# Side-chain swaps in a minibinder against a DUF433 protein

The target was a DUF433 domain-containing protein from Cyanobacteriota: MKIQQIIEREGIVHSDPEIMSGVPVFVGTRVPLQTFFDYLEGESGLAEFLEDFPHLKTAALQVLETIAKAMLVEQERETSADSA

The starting design was a 93-residue minibinder: SRKEFLKWLDSKDPNDEDFANFLKEYIKEYGDYSESWQKAAELLIEVFDRVLKDLKEKYGDDPKIKRQVMIVIFELFLLLFPKVRFRLELRNQ

The site was largely helical. Target residues Leu40, Leu46, Leu50, Leu61, Leu64, Ala68, Met71 and Leu72 offered a hydrophobic surface, accompanied by charged residues such as Glu43, Glu51, Glu65, Lys69 and Glu76. The binder met it with helices 3 and 4 and the beginning of helix 5.

All structures and binding changes here were computed by a structure prediction model, not measured. Each variant was built on and compared with the reference, meaning the best design up to that point.

## V47S and Q68D

V47S with Q68D was predicted to bind far worse, and no reliable pose emerged. Binder Val47 in helix 3 had rested on target Leu61 and Leu64, while Gln68 in helix 4 only grazed target Leu72 and Gln75. A small, polar serine probably suited the leucines poorly, though the new aspartate may have contributed.

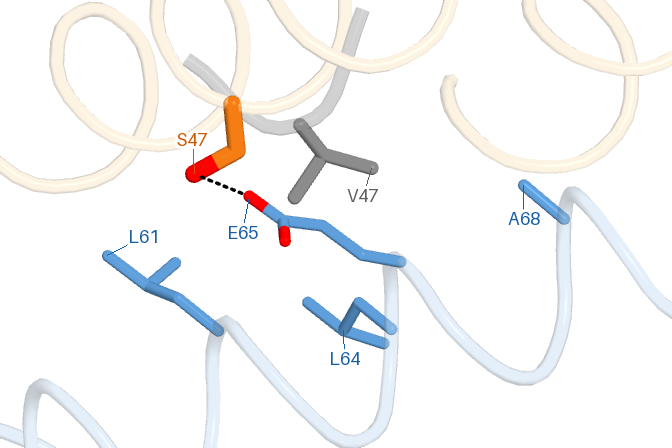
V47S near target Leu61, Leu64, Glu65 and Ala68, with the old side chain gray, the new one orange and target residues blue. Only one of the repeated predictions is pictured each time, with dashes for its possible hydrogen bonds; the text follows the consensus of the predictions, so the two can differ.

## W37S

W37S came out ahead in the prediction and became the reference. The binder's helix 3 tryptophan had lain against target Ala47, which serine hardly reached, and binder Leu76 lost contact with target Ala68 and Met71. Lost contacts do not explain a gain, but removing the bulky ring may have let the helix settle more comfortably.

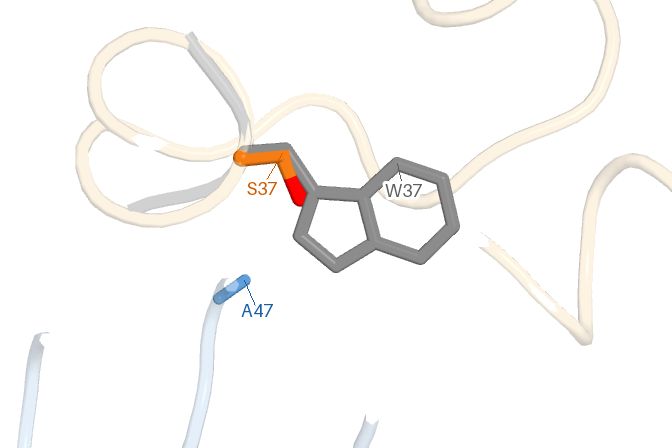
W37S beside target Ala47.

## R50Y

R50Y ranked far lower, leaving the model without a dependable pose. Binder Arg50 in helix 3 had lain along target Leu61 and formed a salt bridge with Glu65. Tyrosine offers nonpolar surface but no positive charge, so the missing bridge was a likely cause.

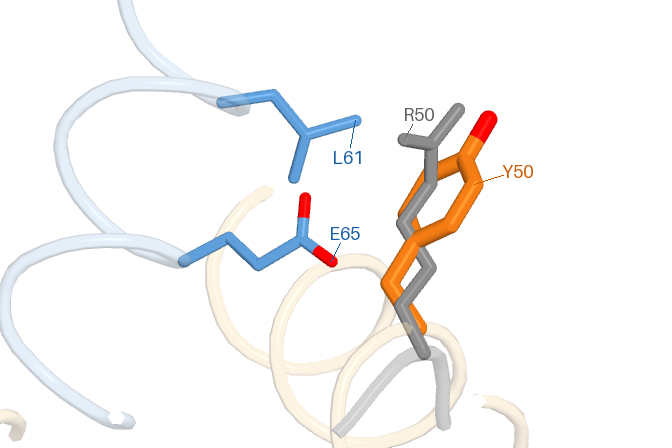
R50Y with target Leu61 and Glu65.

## A40L and E46L

The modelled interaction got weaker with A40L and E46L, both in helix 3. Binder Ala40 had touched target Leu46 and Ala47, but leucine kept only the first. At binder position 46, leucine barely maintained glutamate's contact with target Leu61.

Binder Leu76 regained target Met71, but Ser36 lost a hydrogen bond to target Glu51, and Leu43 left target Leu50 and Lys57. Extra bulk at position 40 may have displaced the helix.

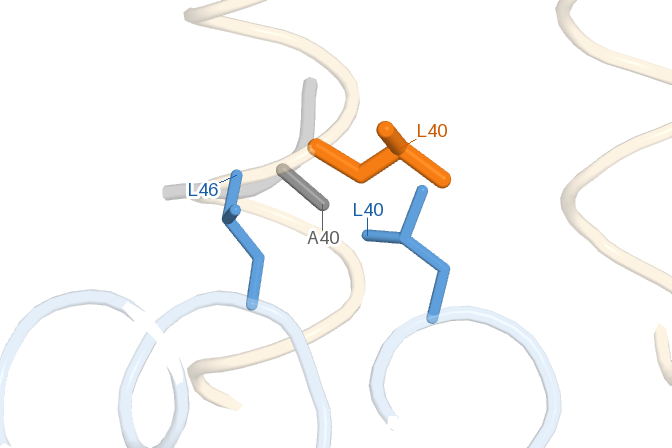
A40L with target Leu40 and Leu46, the old binder laid onto the new pose.

## A40I and V51D

A40I plus V51D fell far behind in the prediction, with no trustworthy pose. Isoleucine added branching where binder Ala40 had fitted against target Leu46 and Ala47. Further along helix 3, aspartate replaced a valine that had touched target Glu65. Crowding, charge repulsion or both could have been responsible.

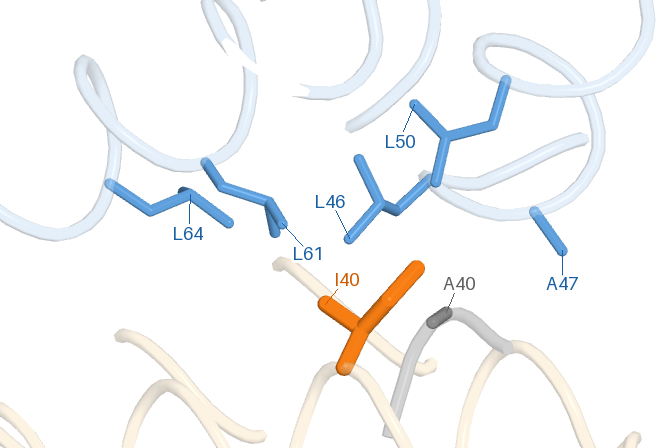
A40I among target Leu46, Ala47, Leu50, Leu61 and Leu64.

## E46Q and V72M

Together, E46Q and V72M were predicted to bind more weakly. Binder Gln46 only brushed target Leu61, where glutamate had made firmer contact. In helix 4, Met72 kept valine's contacts with target Ala68, Met71 and Leu72 and also reached Gln75. Longer reach did not evidently mean a better fit.

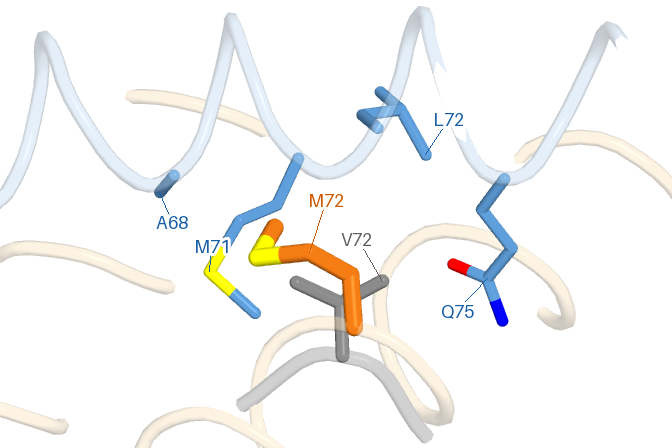
V72M with target Ala68, Met71, Leu72 and Gln75.

## Q68N and P82Q

The variant carrying Q68N and P82Q ranked lower. Binder residue 68 remained marginal, now skimming target Glu76 as well as Leu72 and Gln75. In helix 5, glutamine lost proline's contacts with target loop residues Glu43 and Gly45.

The pose shifted, and binder Leu80 lost its packing against target Leu46 and Leu64, along with its backbone hydrogen bond to Leu46. Proline's rigid ring may have been steadying this corner.

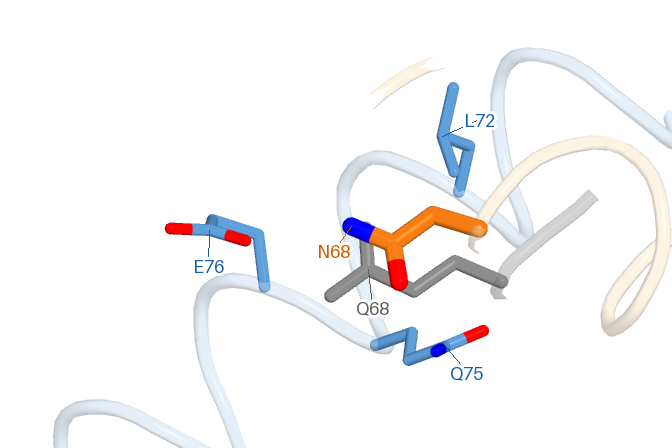
Q68N near target Leu72, Gln75 and Glu76.

## V72W

Predicted binding was far worse with V72W, and the model could not place the binder with confidence. Binder Val72 had nestled among target Ala68, Met71 and Leu72. Tryptophan was probably too large for that space, consistent with the earlier setback involving methionine.

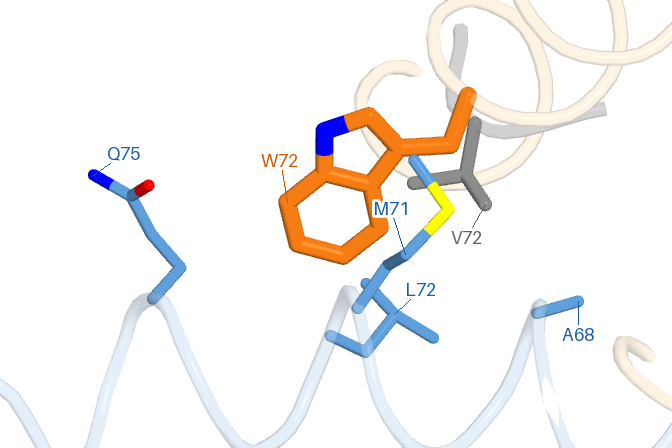
V72W against target Ala68, Met71, Leu72 and Gln75.

## L43I and E75L

L43I with E75L came out behind in the prediction. In helix 3, binder Ile43 retained leucine's contacts with target Leu50, Lys57 and Leu61. In helix 4, Leu75 settled onto target Met71, which glutamate had only grazed. Binder Leu76 gained target Ala68, while Ala40 lost target Ala47. These contacts gave no clear reason for the decline.

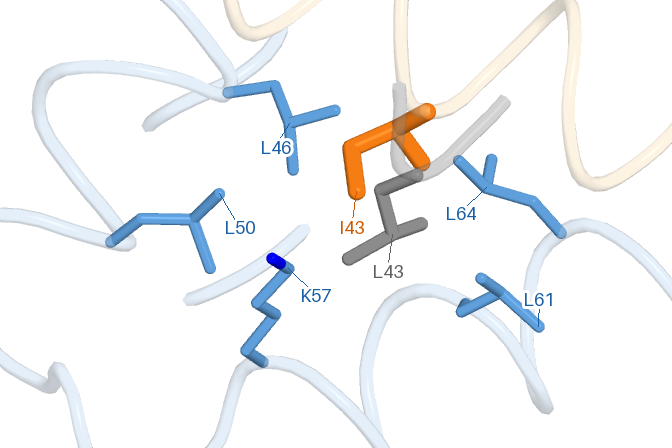
L43I among target Leu46, Leu50, Lys57, Leu61 and Leu64.

## E46F and L80I

With E46F and L80I, the modelled interaction got much weaker and the pose became uncertain. Binder Glu46 had touched target Leu61. Binder Leu80 in helix 4 had sat among target Leu40, Leu46 and Leu64, bonding backbone to backbone with Leu46. Isoleucine branches closer to the main chain and may have disturbed that arrangement, although the bulky phenylalanine could also have mattered.

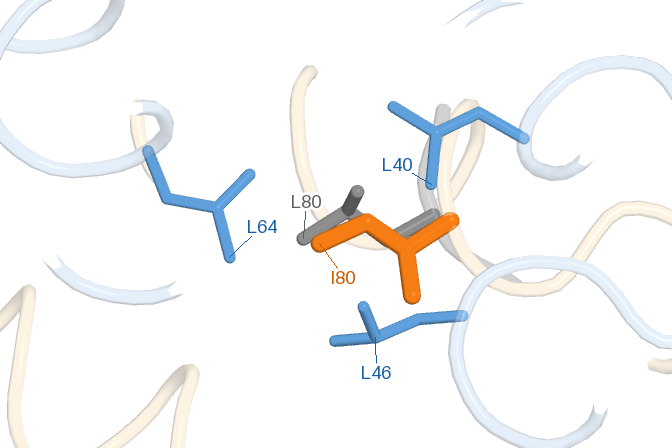
L80I with target Leu40, Leu46 and Leu64.

## E46Q and L79M

E46Q paired with L79M was predicted to bind more tightly, and both swaps entered the reference. Binder Gln46 again loosened its contact with target Leu61, while Met79 in helix 4 grazed target Leu40 just as leucine had. The contacts did not account for the gain. Since E46Q had also accompanied V72M, that earlier loss may have owed more to position 72.

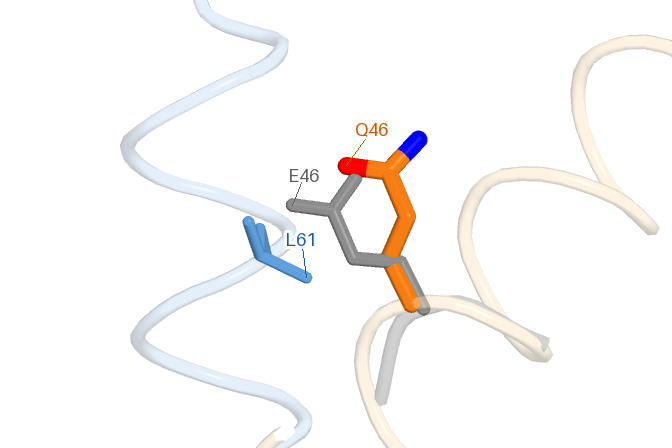
E46Q beside target Leu61.

## S36V and A40M

S36V and A40M ranked far lower and yielded no convincing pose. Valine lacked the hydroxyl with which binder Ser36, in helix 3, had hydrogen-bonded to target Glu51. Methionine brought a long chain to Ala40's place against target Leu46 and Ala47. Either could have hurt, but every enlargement of binder position 40 had now accompanied a loss.

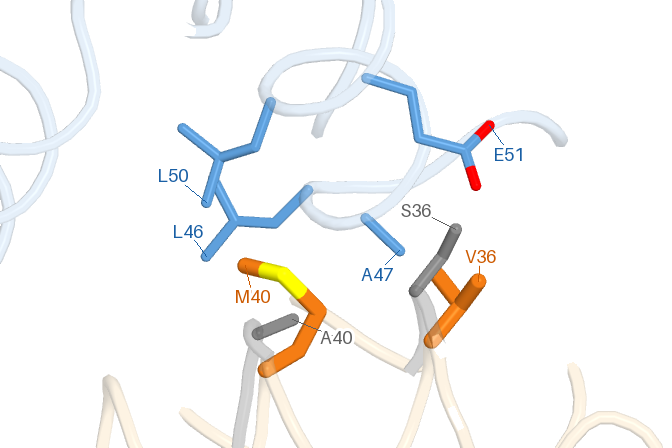
S36V and A40M near target Leu46, Ala47, Leu50 and Glu51.

## S36D and R50H

The combination of S36D and R50H was predicted to bind far more weakly. Binder Asp36 touched target Ala47 but placed a negative charge near Glu51, serine's former hydrogen-bond partner. Binder His50 still touched target Glu65, yet lost the salt bridge and the contact with Leu61. Binder Asp54 also left target Lys69. Both swaps plausibly worsened the match to the target's glutamates.

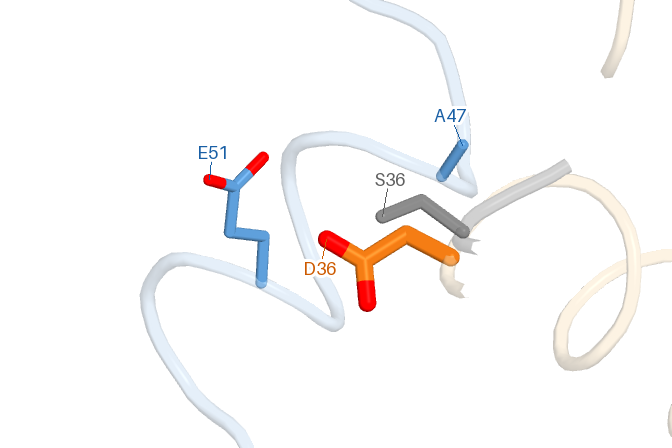
S36D with target Ala47 and Glu51.

## N15T and E75Q

N15T with E75Q ranked lower. Binder position 15, in a loop, made no lasting target contact as either residue. Binder Gln75 skimmed target Met71, as glutamate had, and also target Gln75. Such faint contacts left the result unexplained.

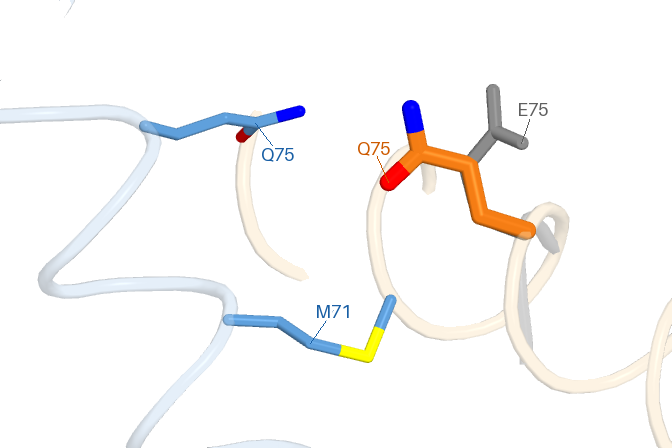
E75Q near target Met71 and Gln75.

## F22K and L55R

The modelled interaction got stronger with F22K and L55R, and this variant became the reference. Binder position 22 in helix 2 had no persistent target contact before or after. In helix 3, Leu55 had scarcely reached target Leu72, whereas arginine lay against it and formed a salt bridge with target Glu76. A long chain with a charged tip suited these neighbours and was the likelier source of the gain, though it was not tested alone.

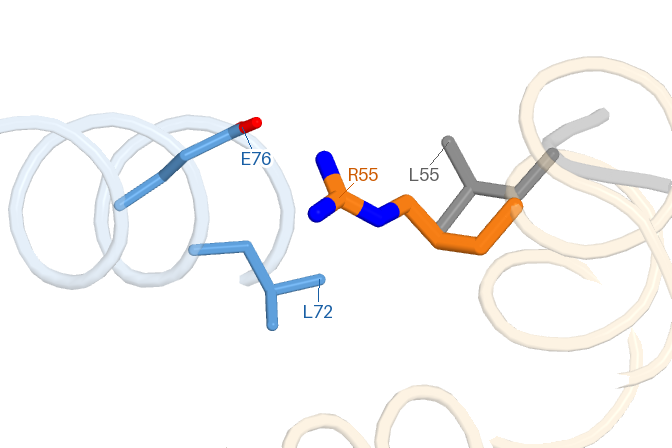
L55R with target Leu72 and Glu76.

## I73W

I73W came out far behind in the prediction. Binder Ile73 in helix 4 had lightly touched target Ala68. Tryptophan made no stable target contact, and binder Leu76 lost target Leu64. The large ring may have disrupted the binder's own packing behind the interface.

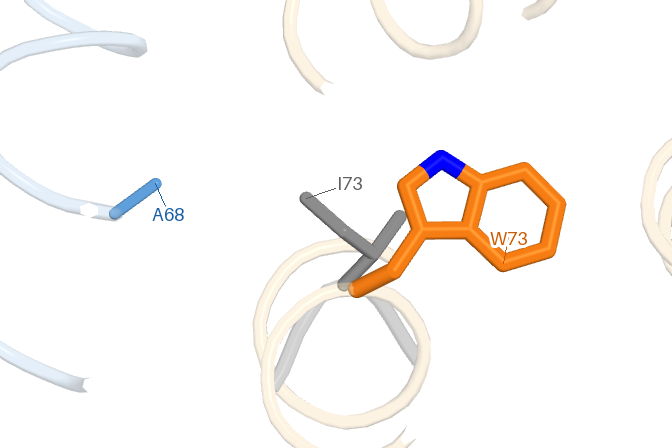
I73W near target Ala68.

## Q68N and L80Y

Q68N with L80Y was predicted to bind much worse. Binder Gln68 had by now rested on target Gln75, which the shorter asparagine only brushed, along with Leu72. Binder Tyr80 kept target Leu40 and Leu64 but lost both packing and the backbone hydrogen bond with Leu46.

Binder Pro82 left target Glu43 and Gly45, and Leu76 traded target Leu64 for Ala68 and Met71. The aromatic ring may have pried this end away from the target loop.

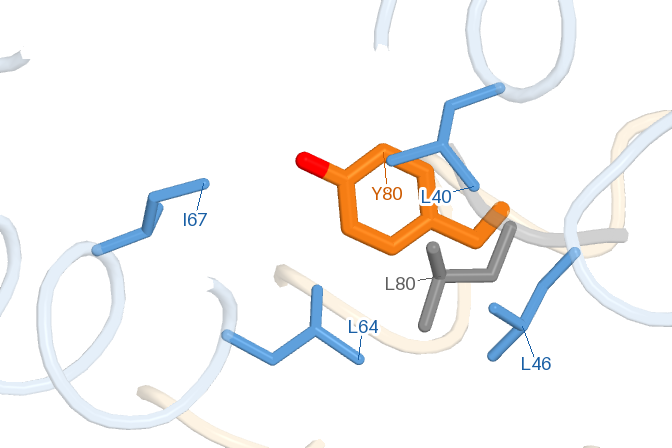
L80Y among target Leu40, Leu46, Leu64 and Ile67.

## S37L and L43F

The variant with S37L and L43F ranked lower. Binder Leu37 lost serine's faint contact with target Ala47. Binder Phe43 kept target Leu46, Leu50, Lys57 and Leu61 and added Ala60 and Leu64. However, binder Leu76 lost target Leu64, and Leu80 lost its packing and hydrogen bond with target Leu46. The ring seemed to gain contacts at its neighbours' expense.

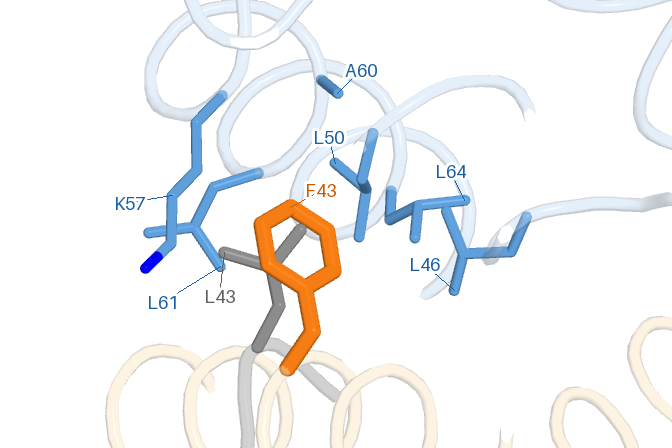
L43F among target Leu46, Leu50, Lys57, Ala60, Leu61 and Leu64.

## L43I and P82R

Predicted binding weakened sharply with L43I and P82R. Binder Ile43 kept target Leu50, Lys57 and Leu61 but lost Leu46. Binder Arg82 gave up proline's contacts with target Glu43 and Gly45, even though its charge complemented the glutamate. As in the P82Q variant, binder Leu80's backbone hydrogen bond disappeared, again suggesting a supporting role for proline.

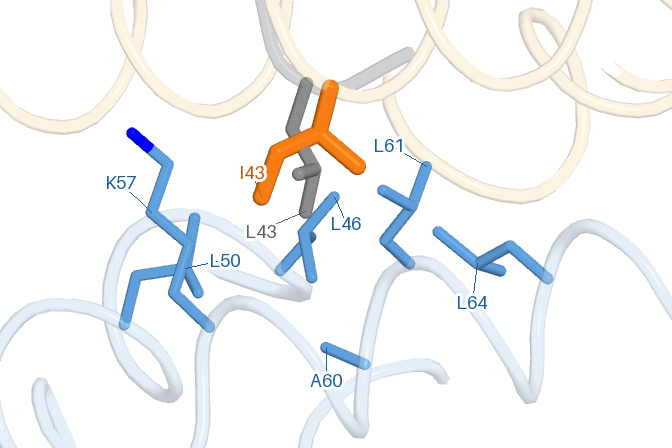
L43I with target Leu46, Leu50, Lys57, Ala60, Leu61 and Leu64.

## The final design

The best design carried F22K, W37S, E46Q, L55R and L79M: SRKEFLKWLDSKDPNDEDFANKLKEYIKEYGDYSESSQKAAELLIQVFDRVLKDRKEKYGDDPKIKRQVMIVIFELFLMLFPKVRFRLELRNQ

It ranked far higher than the starting design, and its predicted interface was confident.

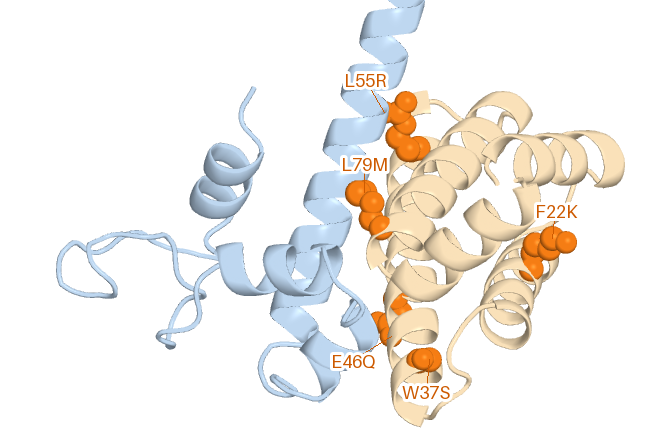
The final complex, with the target pale blue, the binder pale orange and side chains that differ from the start as orange spheres.

## What this target wants from a binder

The predictions favored modestly sized nonpolar side chains at the centre, though many positions were tested only in pairs. Binder Ala40, Leu43 and Val47 covered the target surface around Leu46, Leu50, Leu61 and Leu64, while Val72 fitted among target Ala68, Met71 and Leu72. Binder Leu80, apparently supported by Pro82, held target Leu46 through packing and a backbone hydrogen bond.

Around that centre, the model preferred partners for the target's glutamates: binder Ser36 for Glu51, Arg50 for Glu65 and Arg55 for Glu76. At binder position 37, serine was favored over tryptophan.

The predictions argued against extra bulk at binder positions 40, 43, 72, 73 and 80, acidic residues facing target Glu51 or Glu65, and replacing Arg50 or Pro82. Added contacts were a poor guide when existing ones slipped elsewhere.